Q: The target is a cupin type-2 domain-containing protein from Alphaproteobacteria: MKVWKNGDTAGITPPNHFGGLTVLDVVPFSGSNFSVQVSKAPKGGGGELHHHDDWSQVFYMISGEMTFDTGKERFKLSAGQAVLFEPHDPHYTINEADEESTYLVITVKQ

The starting minibinder is: SSLREADRRFERAYRRFMEAMRRRRRKRGSAGGEEAEREFRFALRELIRAARELFEALEAEEEQQ

Structure prediction before any mutation:
Amino acid sequence: MKVWKNGDTAGITPPNHFGGLTVLDVVPFSGSNFSVQVSKAPKGGGGELHHHDDWSQVFYMISGEMTFDTGKERFKLSAGQAVLFEPHDPHYTINEADEESTYLVITVKQ
Amino acid sequence: SSLREADRRFERAYRRFMEAMRRRRRKRGSAGGEEAEREFRFALRELIRAARELFEALEAEEEQQ
Repeated sequence: MKVWKNGDTAGITPPNHFGGLTVLDVVPFSGSNFSVQVSKAPKGGGGELHHHDDWSQVFYMISGEMTFDTGKERFKLSAGQAVLFEPHDPHYTINEADEESTYLVITVKQ
Repeated sequence: SSLREADRRFERAYRRFMEAMRRRRRKRGSAGGEEAEREFRFALRELIRAARELFEALEAEEEQQ
């Protein structure tokens, strides 16, 4: 039986994240081959450059904007836009705007 | 919709997305690659929709408490 709770780990800053970014687990990894999280990033909030060997991640912007840097490209997404990072796609994220952003992160194991 | 219904919809969307992603990878650069890419993009949109609905269903359940 899976337990789907918005408040189980509400409002925490995970390792390798900074600037007041918080992550809220909607579906934690421990019960499945996927996770669904909602992140909130104030101005200056983001995640350090990292990569995954066997995970894909989809970022979907609910509100605000986020800057993504892959080492080869740098771009912004705003509400309604998404990006997919496949295994071995490094990415760095930061909210450079004044408004807090809210976005989904969907992680799936290969 | 209820949280259980949203969870079932998300699990279906997840399975379809994984199948589409595997097929896209297999067909890259060959006949059928364009169709596989279209199917993958559709499955991706459905996965995002299902994830958003699951989050909304979870929020709705918490507000009732």

A: All structures and changes in binding here are predicted, not measured.

Q: What does R25L do in the binder's first helix?

A: Arg25 hydrogen-bonds to target Gln110. The mutant ranks far lower and cannot be placed reliably on the target. Leucine cannot form that bond, which may contribute.

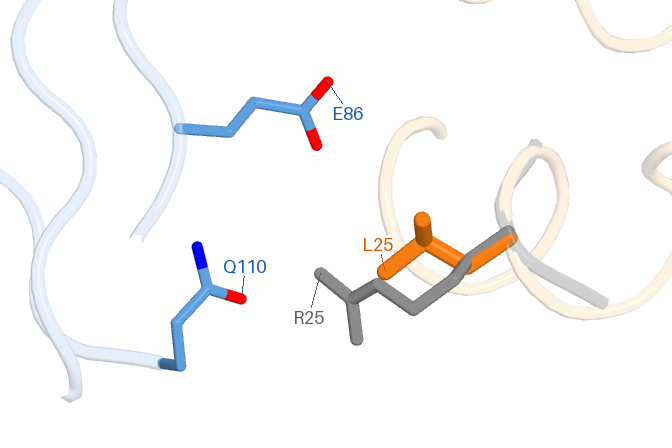
R25L overlaid on the earlier pose near target Glu86 and Gln110, with the old side chain gray, the new orange and target residues blue. The close-ups each come from a single predicted structure, whose polar contacts are dashed; the description keeps to bonds found in a majority of the models.

Q: And L58W, in the second helix?

A: Leu58 rests against target Trp4 and Val26. Computed binding rises sharply, making this the working design. Tryptophan keeps both partners and adds target Leu24 and Val38, so its broad ring probably covers this hydrophobic patch better. Binder Phe55 also gains target Leu104, while binder Arg52 loses its hydrogen bond to target Tyr60.

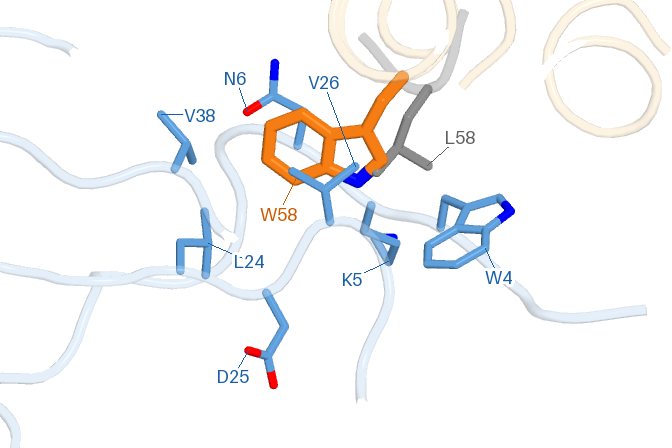
L58W with target Trp4, Leu24, Val26 and Val38.

Q: What about F10S, Y14V and M21I together?

A: In the first helix, Phe10 contacts target Phe34, Val36 and Ile106, Tyr14 meets target Phe34 and Val108, and Met21 only grazes the surface. This mutant ranks lower. Val14 keeps both partners and Ile21 reaches target Glu86, but Ser10 retains only Phe34. Losing the ring at position 10 may outweigh contacts gained elsewhere, though its effect is not isolated.

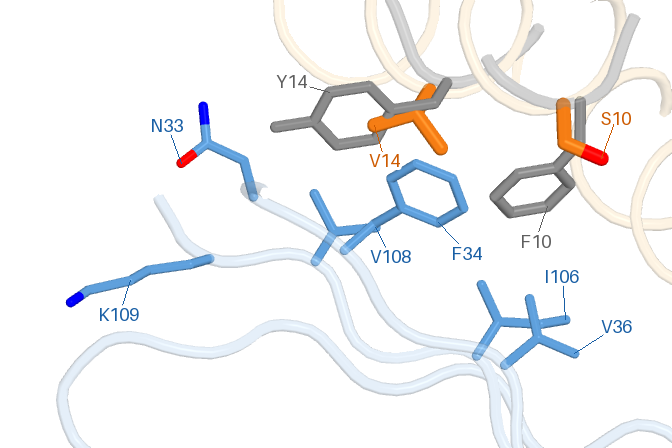
Y14V and F10S with target Phe34, Val36, Ile106 and Val108.

Q: How do L3Y, Y14K and L47F fare?

A: Leu3 has no stable partner, Tyr14 lies against target Phe34 and Val108, and Leu47 meets target Ile106. The combination is predicted to weaken binding greatly. No dependable pose emerges, so contacts cannot identify the cause.

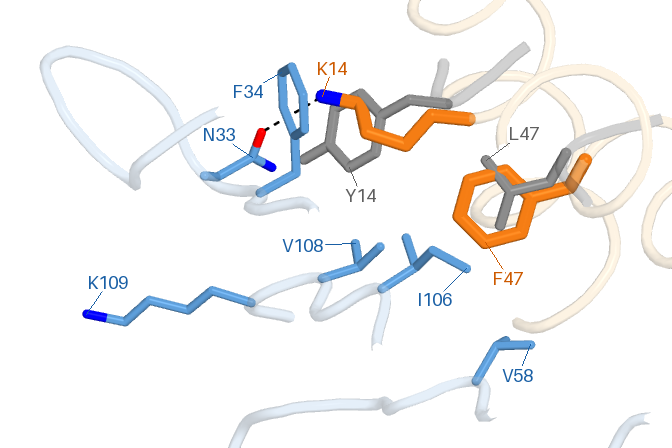
Y14K and L47F with target Phe34, Ile106 and Val108.

Q: What happens with R4F, M18L and R24D?

A: Arg4 has no lasting contact, Met18 touches target Val108 and Gln110, and Arg24 forms a salt bridge with target Glu86. Computed binding goes down. Phe4 finds target Met1, but Leu18 only skims the surface and Asp24 loses the bridge. Putting a negative charge near that glutamate is one plausible cost.

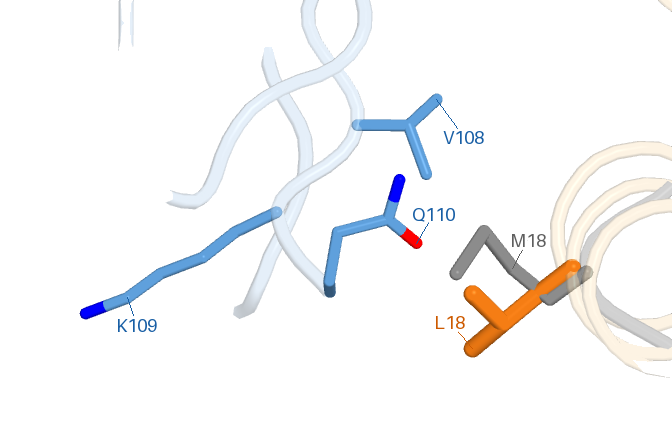
M18L with target Val108, Lys109 and Gln110.

Q: And R4E, E59L and E62M?

A: Arg4 is unengaged, Glu59 brushes target Asn6, and Glu62 rests against it. The ranking is essentially unchanged. Met62 keeps that contact while Glu4 and Leu59 have no steady partners, suggesting that these charges matter little.

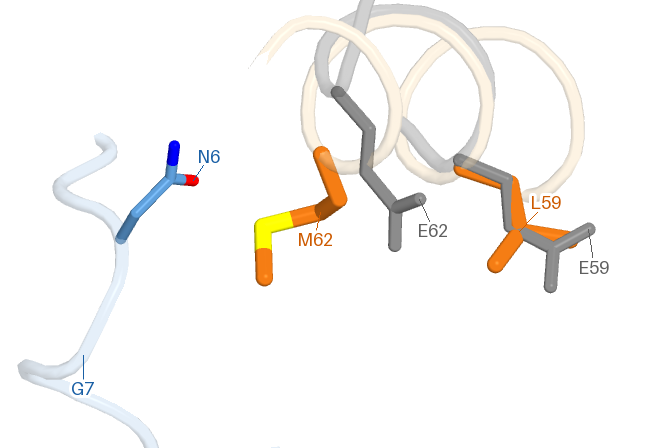
E62M and E59L with target Asn6 and Gly7.

Q: What comes of R52V, F55S and W58M?

A: Arg52 touches target Tyr60, Phe55 covers target Val38, Ile62 and Leu104, and Trp58 spans the patch around target Val26. The mutant ranks far lower, and its placement is uncertain. Removing two aromatic rings probably strips away much hydrophobic contact, although the substitutions cannot be judged separately.

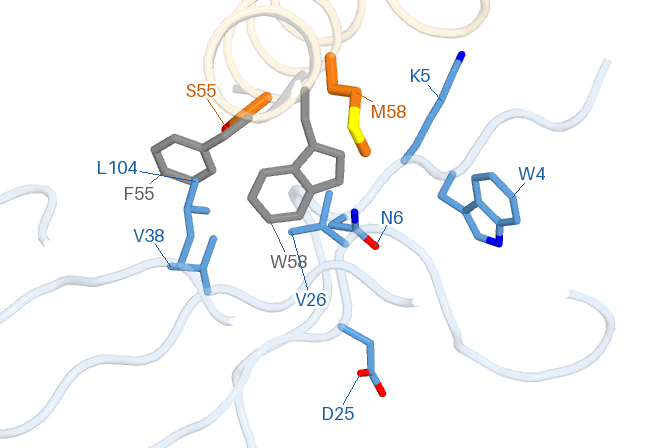
W58M and F55S with target Trp4, Val26, Val38 and Leu104.

Q: What about A51I alone?

A: Ala51, in the second helix, sits against target Ile106. Computed binding falls steeply, with no reliable pose. The likely reason is that a methyl group fits here, whereas branched isoleucine pushes the helix off the target's strands.

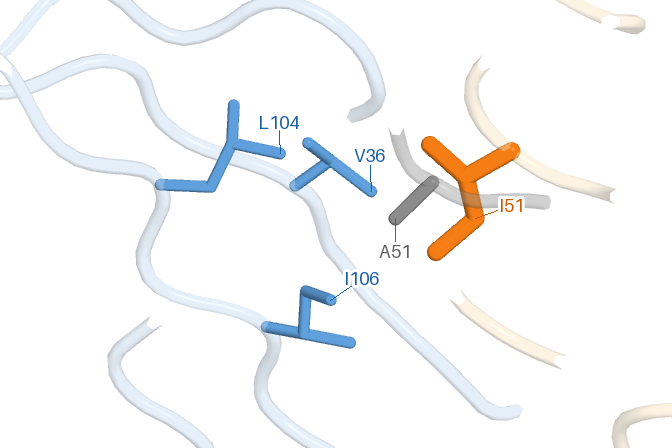
A51I with target Val36, Leu104 and Ile106.

Q: How do E11H, R25P and F40V compare?

A: Glu11 touches target Phe34, Arg25 bonds to target Gln110, and Phe40 meets target Leu84. This set is predicted to weaken binding. His11 keeps its partner, but Pro25 and Val40 lose theirs. Those losses, or proline's tendency to disrupt helices, may outweigh new contacts from binder Phe17 and Met21.

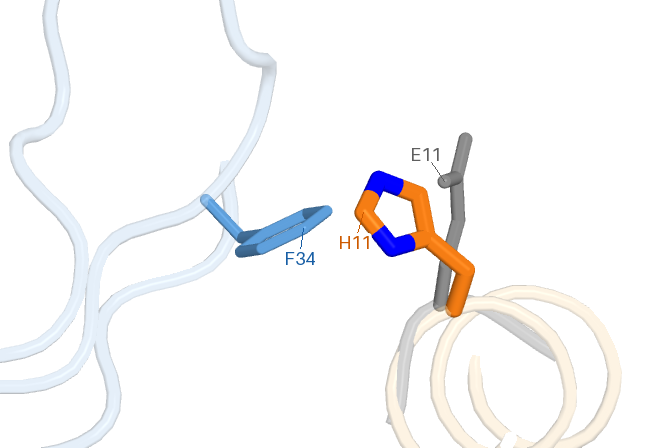
E11H with target Phe34.

Q: And L3F, R52V and E62M?

A: Leu3 is unengaged, Arg52 lies on target Tyr60, and Glu62 on target Asn6. The mutant ranks higher and becomes the working design. Phe3 reaches target Trp4, Val52 keeps Tyr60, Met62 shifts to target Thr9, and binder Leu54 gains target Val36. Added nonpolar contact may explain the gain, but no single substitution can claim it.

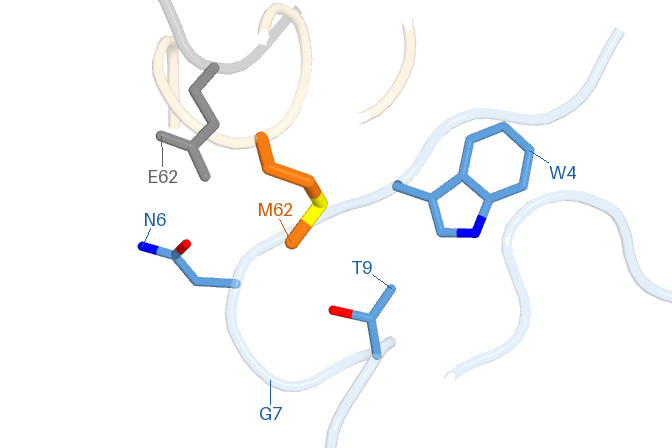
E62M with target Trp4, Asn6 and Thr9.

Q: What does L44F do?

A: Leu44, in the second helix, contacts target Val58. Computed binding stays about level, so leucine remains. Phenylalanine adds target Ala82 and Leu84, and binder Arg25 gains a salt bridge to target Glu86. There seems to be room for a ring, but the contacts do not explain the lack of benefit.

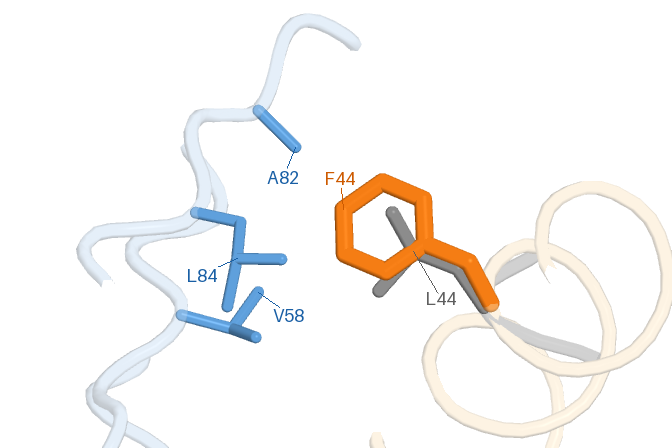
L44F with target Val58, Ala82 and Leu84.

Q: And Y14N?

A: Tyr14 now touches target Asn33, Phe34 and Val108. The mutant ranks about the same and is not kept. Asparagine hydrogen-bonds to Asn33 and retains the other two partners, suggesting the ring is dispensable. Binder Phe17 gains target Val108, while binder Leu54 loses target Val26.

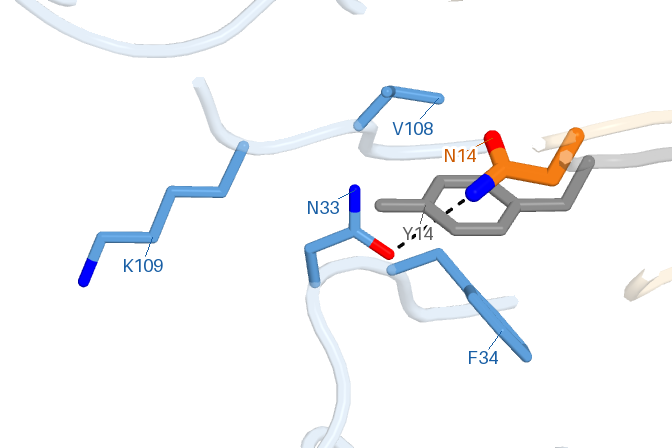
Y14N with target Asn33, Phe34 and Val108.

Q: What follows from I48L, W58F and M62Q?

A: Ile48 contacts target Val58 and Tyr60, Trp58 covers target Leu24, Val26 and Val38, and Met62 meets target Thr9. Predicted binding drops sharply. Leu48 loses Val58, Phe58 loses Val38, Gln62 only brushes Thr9, and binder Phe55 parts from target Ile62. Even fairly conservative substitutions appear to loosen the second helix's fit when combined.

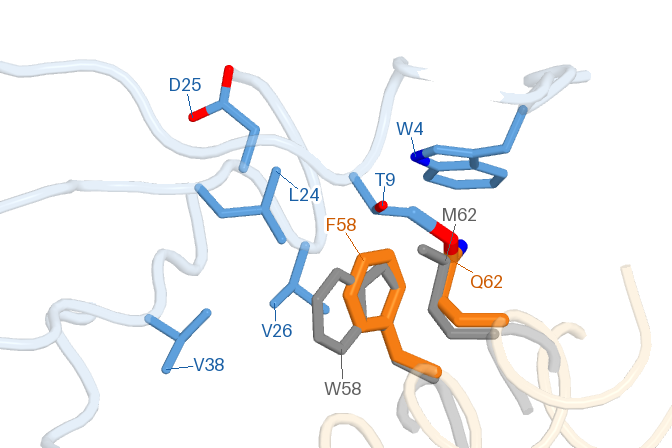
W58F and M62Q with target Thr9, Leu24, Val26 and Val38.

Q: How does R4E fare by itself?

A: Arg4 now touches target Met1. Computed binding hardly moves, and arginine stays. Glutamate gives up the contact, which therefore seems to contribute little.

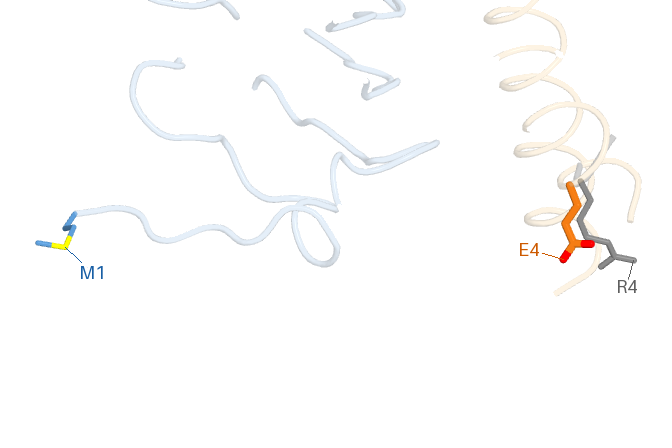
R4E with target Met1.

Q: What about Q65H?

A: Gln65, at the binder's tail, rests on target Lys5. The ranking is similar, so glutamine is retained. Histidine has no stable partner, suggesting that this terminal contact is expendable.

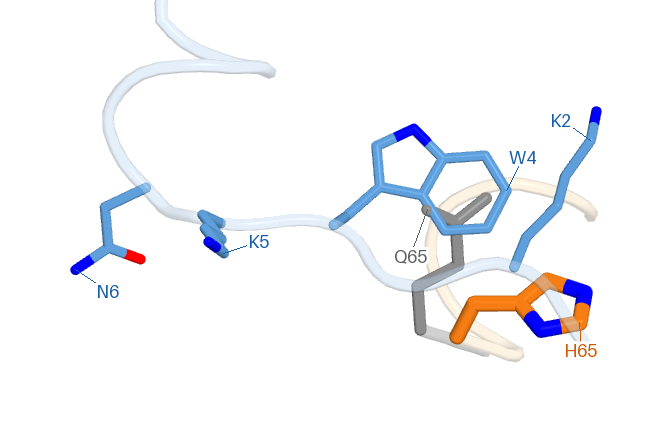
Q65H with target Lys5 and its neighbours.

Q: And D7K, Y14N and M18V?

A: Asp7 grazes target Val27, Tyr14 meets target Asn33, Phe34 and Val108, and Met18 also touches Val108. The trio is predicted to strengthen binding and enters the working design. Lys7 settles against Val27, Asn14 keeps Phe34, Val18 makes only glancing contact, and binder Phe17 gains Val108. Since Y14N alone is neutral, the gain probably involves the other substitutions or their combination.

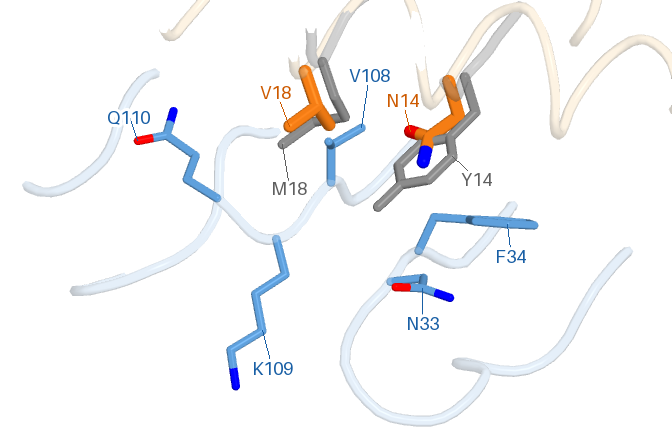
Y14N and M18V with target Asn33, Phe34 and Val108.

Q: What does K7E do?

A: Lys7 lies against target Val27. Computed binding is about the same, and lysine stays. Glutamate keeps the contact despite its opposite charge, so side-chain reach may matter more than charge here.

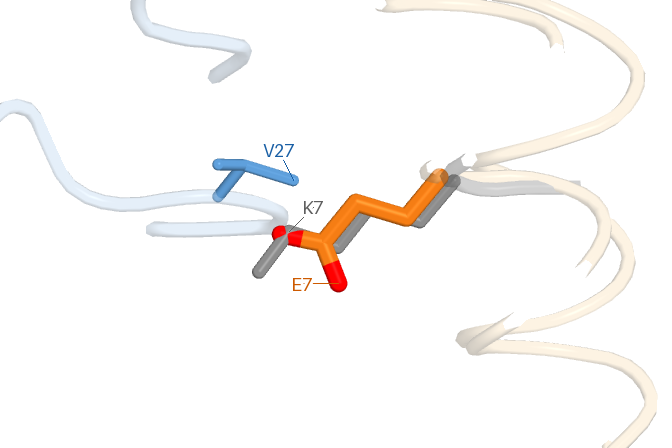
K7E with target Val27.

Q: Which design ranks highest overall?

A: The one carrying L3F, D7K, Y14N, M18V, R52V, L58W and E62M, which ranks far above the start and has a confidently predicted interface: SSFREAKRRFERANRRFVEAMRRRRRKRGSAGGEEAEREFRFALRELIRAAVELFEAWEAEMEQQ

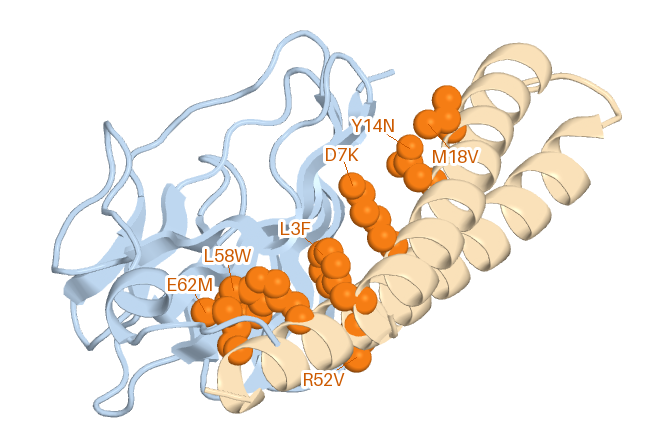
The final complex, with the target pale blue, the binder pale orange and side chains that differ from the start as orange spheres.

Q: What does this target want from a binder?

A: The predictions favor hydrophobic side chains fitted to its strands. The clearest case is tryptophan at binder position 58, over target Leu24, Val26 and Val38. Position 51 appears to need a small residue such as alanine against target Ile106. Combined substitutions suggest, less directly, keeping binder Phe10 on target Phe34, Val36 and Ile106, Phe40 on target Leu84, Ile48 on target Val58 and Tyr60, and Phe55 on target Val38, Ile62 and Leu104.

Near the target's loops, the predictions favor binder Arg24 paired with target Glu86. They also favor retaining binder Arg25, although its hydrogen bond is not among the final contacts. Binder positions 4, 7 and 65 tolerate other polar residues, 14 accepts asparagine, and 44 takes leucine or phenylalanine. They disfavor bulk at 51, smaller replacements for the aromatic anchors, and loss of the arginines at 24 and 25.